A nanobody against a putative pterin-4-alpha-carbinolamine dehydratase

The target is a putative bacterial pterin-4-alpha-carbinolamine dehydratase. Its binding site takes in a loop at Pro16 and Asp17, a strand and loop from Arg27 to Gly32, a helix face around Phe40, and the end of the chain from Asp88 to Leu91. All structures and binding outcomes here are predictions from modeled complexes, not measurements.

Target sequence: MQLTEEQINELLRGHPDWARNGDGIERTFEFGSFVAAFGFMSSVALISENLFHHPEWRNVYGTVQIRITDHDAGGISTNDLAWIERVDALL

Starting nanobody: QVQLVETGGGLVQAGGSLRLSCAASGSTFSIRRMGWFRQAPGKEREFVATITMIFNVLYYADSVKGRFTISRDNGKNMVYLQMHSLKPEDTAIYYCAASLSGISNRVEDMDYWGQGTQVTVSS

Co-folded model of the target and the binder:
Amino acid sequence: MQLTEEQINELLRGHPDWARNGDGIERTFEFGSFVAAFGFMSSVALISENLFHHPEWRNVYGTVQIRITDHDAGGISTNDLAWIERVDALL
Amino acid sequence: QVQLVETGGGLVQAGGSLRLSCAASGSTFSIRRMGWFRQAPGKEREFVATITMIFNVLYYADSVKGRFTISRDNGKNMVYLQMHSLKPEDTAIYYCAASLSGISNRVEDMDYWGQGTQVTVSS
Repeated sequence: MQLTEEQINELLRGHPDWARNGDGIERTFEFGSFVAAFGFMSSVALISENLFHHPEWRNVYGTVQIRITDHDAGGISTNDLAWIERVDALL
Repeated sequence: QVQLVETGGGLVQAGGSLRLSCAASGSTFSIRRMGWFRQAPGKEREFVATITMIFNVLYYADSVKGRFTISRDNGKNMVYLQMHSLKPEDTAIYYCAASLSGISNRVEDMDYWGQGTQVTVSS
């Protein structure tokens, strides 16, 4: 279910390391090594497959850039929130 | 209850380096994020760098990126801030902080604070 603007603002308040950019929510993660970054990405991949909700992402060495959006809902949705909550629990 | 103790502050010339250490003791298994904040005279306390405890995700304030490195000992509750290319504007009291929630780098989301260590960078 697509979130309203007020619901998106509440989501960001509760998850302040994530930021909105257009119809998606983004975050950049920095790690001290490639192994740490890849281990994190592997855990995120399992979460994403479990939820059947997958991010756009890019990794260079210890930097992982992630964007999540709900293409089927046409914007930020409850699926994005569920995904963000699972990923934040990894940290 | 968690206690945080900083060491390593001092006087250094601009361009120099310092390494700060923070030891956490007490009920440390609940800590989700640790890091460094600083307060210059007449200014509010500000975020410098933090690290998360499960995946060691690193965060830096823009003003220190590329010059400061946060790290921790695996298996110990020690967090370090390696500072290079120090500038007079880095002069401040540096505080170690810990968050049980790990949700943000905001001052108000930190649950425990050390006493602080003075870093003075002369020109």

Numbering is sequential along each chain, with no antibody scheme. Substitutions are always in the binder, and each design is made from the running best and compared with it.

The first design puts glycine in place of Leu58, a CDR2 residue that rests on target Glu30 and Phe31 and forms a backbone-to-backbone hydrogen bond with Glu30. In silico, this should lower affinity. No reliable pose emerges, and leucine stays. Glycine probably sacrifices packing and loosens the backbone that pairs with the target strand.

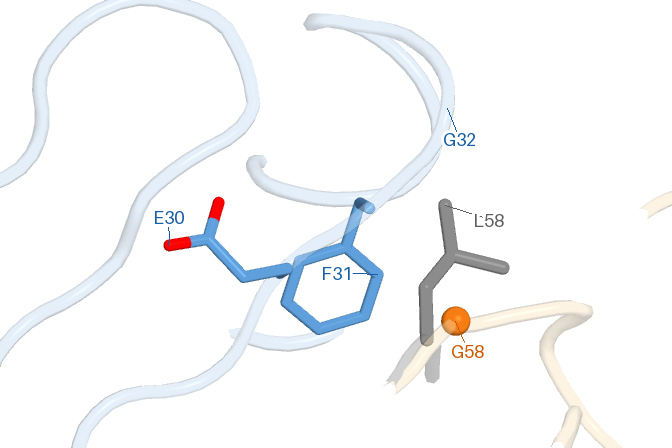
Glycine in place of Leu58, laid onto the earlier pose near Glu30 and Phe31, with the old side chain gray, the new residue orange and the target blue. Only one of the repeated predictions is pictured each time, with dashes for its possible hydrogen bonds; only those that persist from model to model count as bonds in the text.

In CDR3, leucine is tried in place of Ile103, which lies against target Pro16. The variant's affinity is estimated to be close to that of the running best. Leucine makes the same contact, as might be expected of an equally sized hydrophobic residue, and isoleucine is retained.

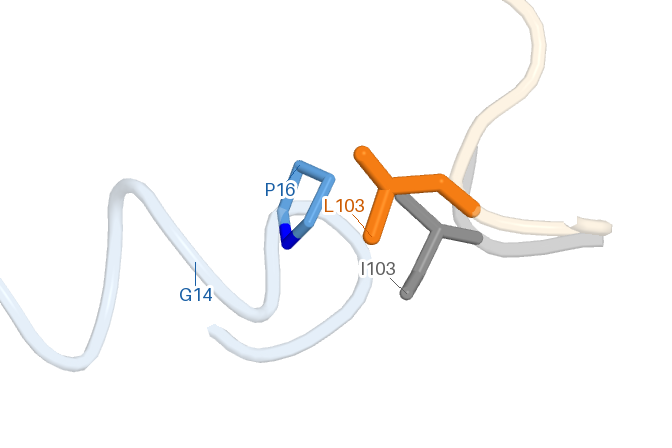
Leucine in place of Ile103, beside target Gly14 and Pro16.

The next design has proline in place of Phe55 and phenylalanine in place of Arg106. Phe55, in CDR2, covers target Gly39, Phe40, Ser43 and Leu90, while Arg106, in CDR3, only grazes Arg13 and Pro16. For this pair, the model expects binding to fall. The pose is uncertain and both are dropped. Losing the aromatic ring from a largely nonpolar patch is a plausible cause, though neither substitution is tested alone.

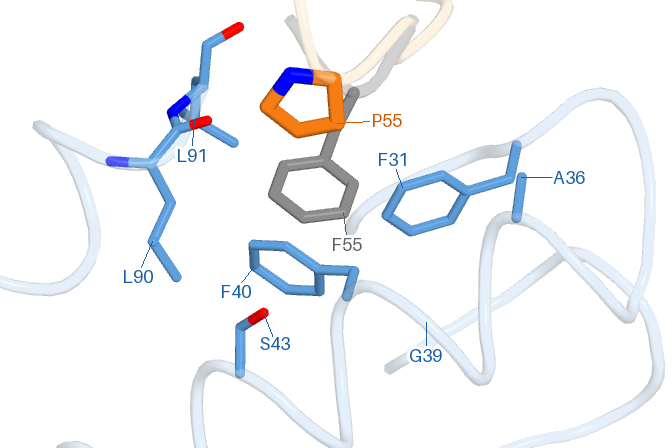
Proline in place of Phe55, laid onto the earlier pose near target Gly39, Phe40, Ser43 and Leu90.

Arginine goes in place of Ile54, which sits against target Leu90 and Leu91 and shares a backbone hydrogen bond with Leu91. In silico, the substitution should raise affinity, and it joins the running best. Arginine preserves those contacts and adds a hydrogen bond to the backbone of Ala89. A positive group may suit the exposed carbonyls at this helix end, but the new bond need not be the cause of the gain.

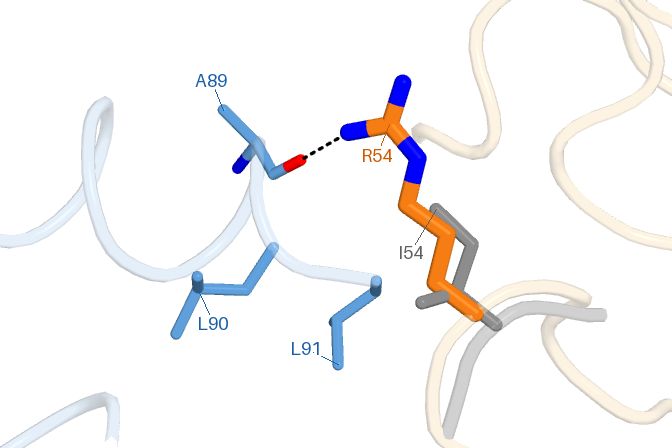
Arginine in place of Ile54, with target Ala89, Leu90 and Leu91.

Glycine is then tried in place of Ser104, a CDR3 residue touching target Pro16. Affinity is estimated to be near that of the running best, so serine remains. Glycine only brushes Pro16 and Asp17, and binder Arg54 loses its Leu90 packing and its backbone bond to Leu91. The serine side chain seems to contribute little.

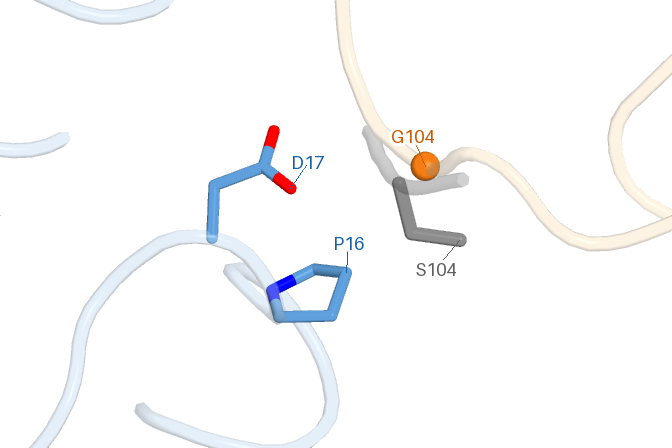
Glycine in place of Ser104, near target Pro16 and Asp17.

Back in CDR2, valine goes in place of Thr52, which rests on target Leu91. The model expects binding to fall sharply, and threonine stays. The variant has no dependable pose. Since the two residues are nearly the same shape, the hydroxyl probably matters; in the starting complex, Thr52 hydrogen-bonds to the Leu91 backbone.

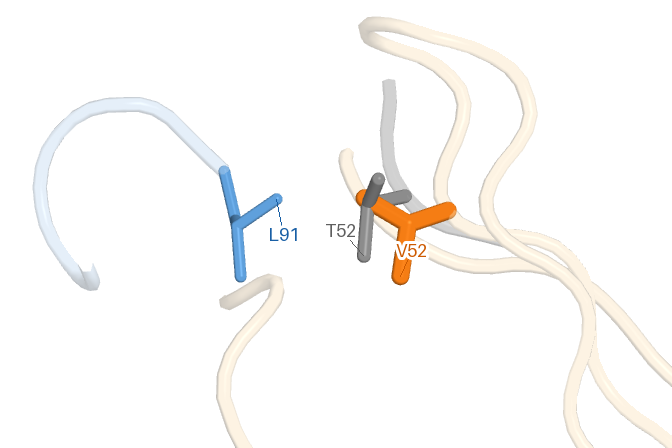
Valine in place of Thr52, beside target Leu91.

Another design combines serine in place of Ile103 with aspartate in place of Ser104, replacing residues that both contact target Pro16. In silico, this should greatly lower affinity. No convincing pose is found and the pair is discarded. Lost hydrophobic contact, a negative charge near target Asp17, or both could be responsible.

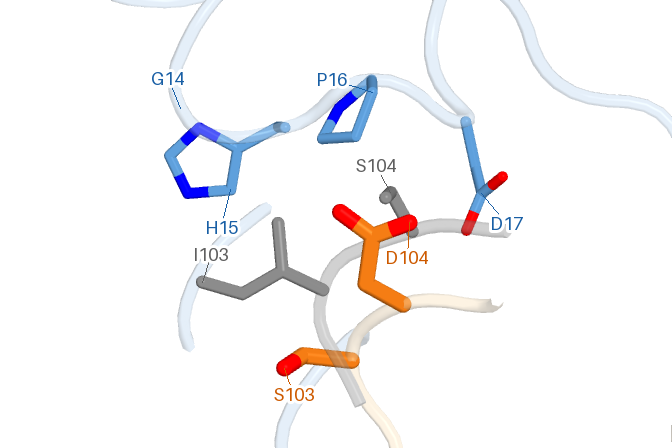
Serine in place of Ile103 and aspartate in place of Ser104, near target Pro16 and Asp17.

Glycine is tried in place of Arg54, whose contacts span target Ala89, Leu90 and Leu91. The variant's estimated affinity is about that of the running best, and arginine is kept. Only the backbone bond to Leu91 survives. This suggests that the main chain does the essential work here, and that the earlier gain may owe as much to removing isoleucine as to adding arginine.

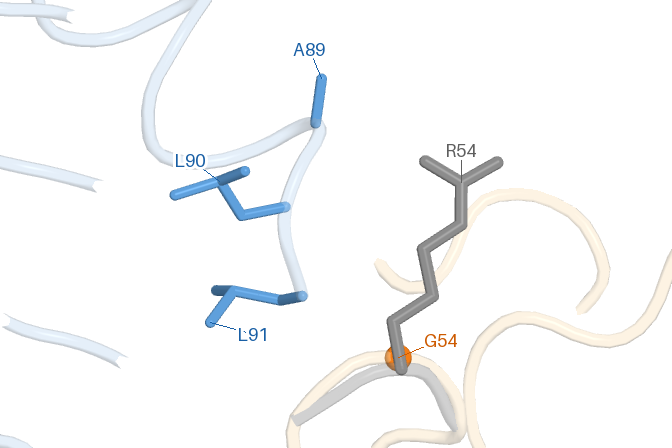
Glycine in place of Arg54, with target Ala89, Leu90 and Leu91.

Next come arginine in place of Met53, whose backbone bonds to that of target Leu91, and leucine in place of Ile103, on Pro16. The model expects binding to rise, and both are carried forward. Arg53 just reaches Leu91, Leu103 skims Pro16 and Asp17, and binder Phe55 shifts its packing from Leu90 to Leu91. Leucine alone was neutral in an earlier background, which hints at Arg53, but these light contacts do not explain the gain.

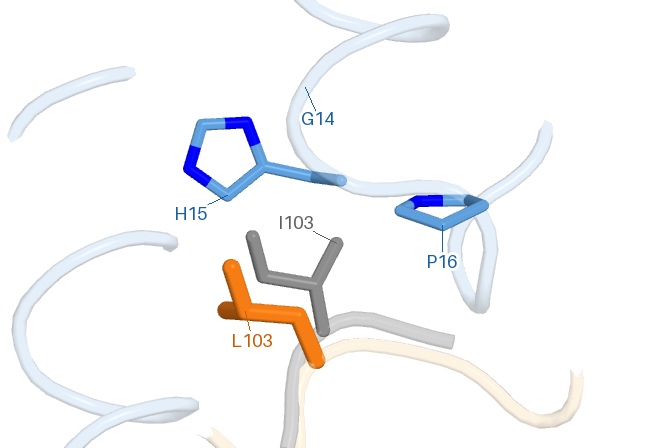
Leucine in place of Ile103, near target Gly14, His15 and Pro16.

Tryptophan is then put in place of Leu103, which lightly touches target Pro16 and Asp17. In silico, it should lower affinity, so leucine stays. The large ring grazes those residues and Gly14 without packing firmly, perhaps because this loop offers it no pocket.

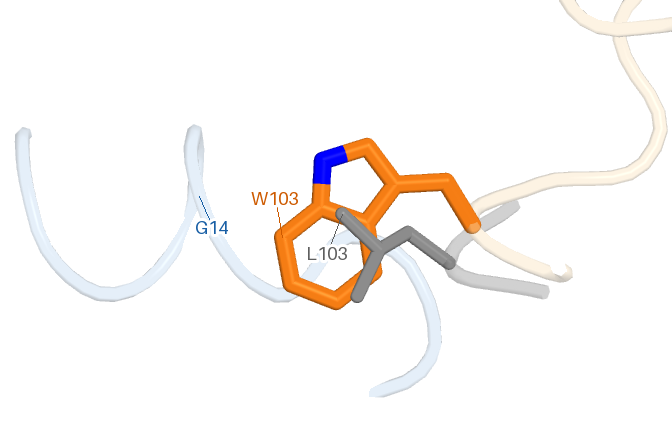
Tryptophan in place of Leu103, beside target Gly14.

The following design has glutamate in place of Tyr59 and leucine in place of Ser104. Tyr59, in CDR2, hydrogen-bonds to target Asp17 and Arg27 and leans on Asp17, while Ser104 touches Pro16. Affinity is estimated to be far below that of the running best. The complex has no trustworthy pose, and neither substitution is kept. Glutamate may repel Asp17, or leucine may crowd the loop; the design cannot separate them.

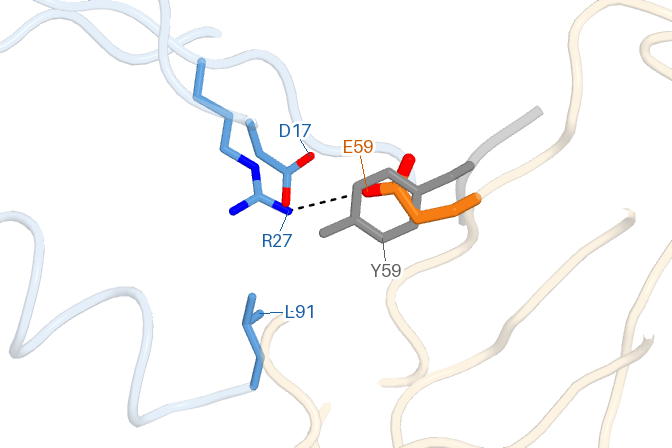
Glutamate in place of Tyr59, with target Asp17, Arg27 and Leu91.

In CDR1, tyrosine goes in place of Arg32, which hydrogen-bonds to the backbone of target Asp88 and Ala89. The model expects binding to drop steeply, and arginine remains. Tyrosine finds no lasting contact, and binder Val57 comes off Leu91 as Arg53 settles onto it. Tyrosine probably cannot reproduce the way arginine's charged tip caps the carbonyls at the helix end.

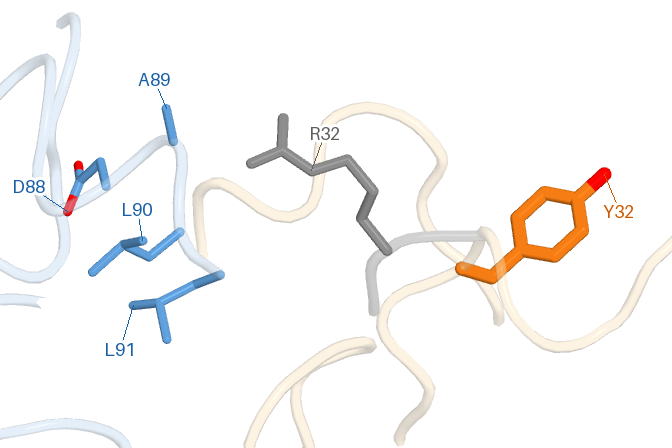
Tyrosine in place of Arg32, near target Asp88 and Ala89.

A CDR3 design pairs glutamate in place of Leu100, which has no stable target contact, with glycine in place of Ser104, on Pro16. In silico, the pair should raise affinity, and both enter the running best. Glu100 also stays clear of the target, but the Gly104 backbone hydrogen-bonds to Asp17, and binder Leu103 now packs against Asp88. The loop seems to reseat itself. Glycine alone was neutral in an earlier background, so neither substitution can take sole credit.

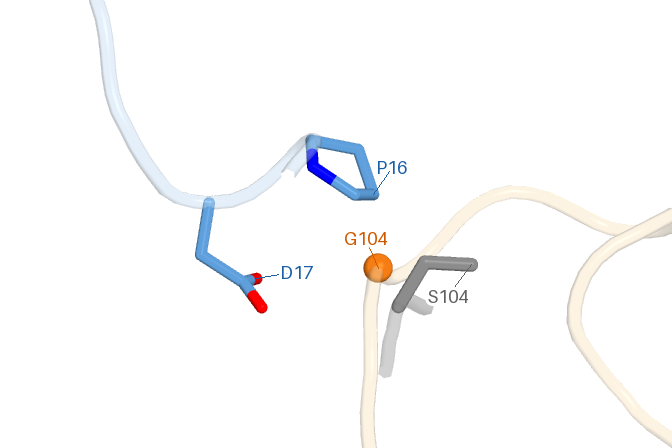
Glycine in place of Ser104, with target Pro16 and Asp17.

Tyrosine is tried in place of Gly104, the residue now bonded to target Asp17. Its affinity is estimated to be much lower than that of the running best, and glycine stays. Tyrosine lies on Pro16, but the Asp17 bond and the contact between binder Leu103 and target Asp88 disappear. Bulk here probably pushes the loop out of position.

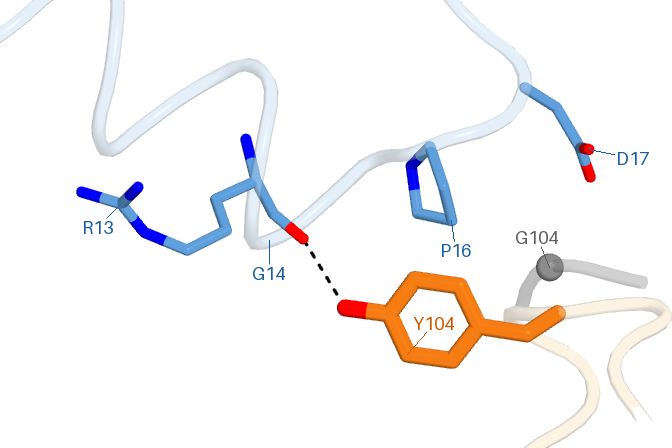
Tyrosine in place of Gly104, near target Pro16 and Asp17.

Nearby, aspartate goes in place of Gly102, which only skims target Asp17. The model expects a large fall in binding, so glycine is retained. Aspartate touches Leu91 but sits close to both Asp17 and Asp88, where repulsion is likely. Binder Phe55 and Val57 lose Leu91, and Leu103 loses Asp88.

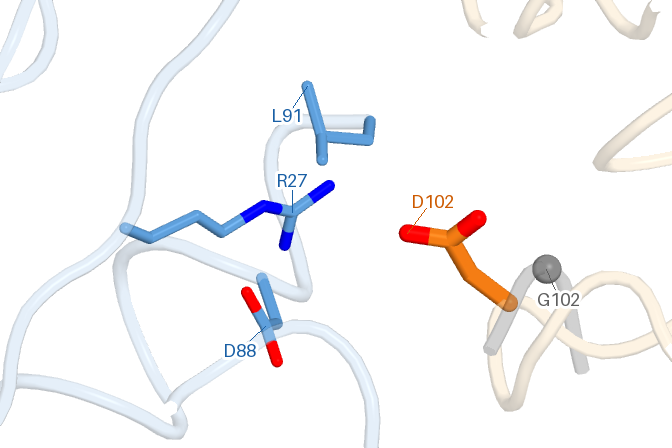
Aspartate in place of Gly102, with target Arg27, Asp88 and Leu91.

Serine is put in place of Tyr59, which at this point packs against and hydrogen-bonds to target Arg27. In silico, this should raise affinity, and it is adopted. Serine makes no persistent target contact, and binder Leu58 loses its packing on Phe31. The contacts do not account for the improvement, though a smaller residue might relieve crowding.

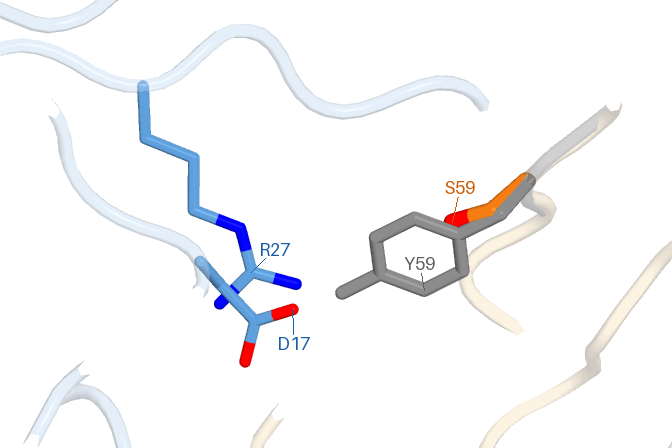
Serine in place of Tyr59, near target Asp17 and Arg27.

This design is the best overall, with a confidently modeled interface and predicted binding far better than the start. It carries Arg53, Arg54, Ser59, Glu100, Leu103 and Gly104.

Final nanobody: QVQLVETGGGLVQAGGSLRLSCAASGSTFSIRRMGWFRQAPGKEREFVATITRRFNVLSYADSVKGRFTISRDNGKNMVYLQMHSLKPEDTAIYYCAASESGLGNRVEDMDYWGQGTQVTVSS

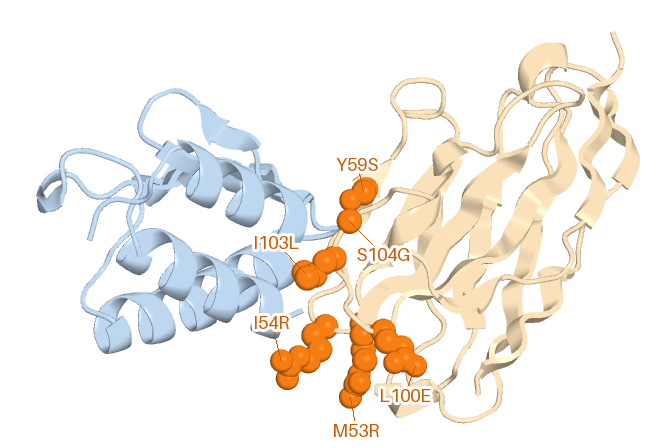
The final complex, with the target pale blue, the binder pale orange and the side chains that differ from the start as orange spheres.

The predictions favor a binder that holds the target's chain end, with arginine at binder position 32 bonding to the Asp88 and Ala89 backbone, threonine at 52 against Leu91, and the backbone of 54 paired with Leu91. Arginine or glycine serves at 54. Hydrophobic residues at 55 and 57 cover the patch formed by target Phe29, Phe31, Phe40 and Leu91, while leucine at 58 lies along Glu30. Binder Arg33 forms a salt bridge with Asp17 in both the starting and final models, though it is never varied.

Around target Pro16 and Asp17, the predictions favor compact residues: glycine at binder 102, leucine or isoleucine at 103, and glycine or serine at 104. They also prefer serine to tyrosine at 59. They argue against negative charge near target Asp17 and Asp88, large rings at 103 or 104, glycine at 58, and giving up the polar groups at 32 and 52.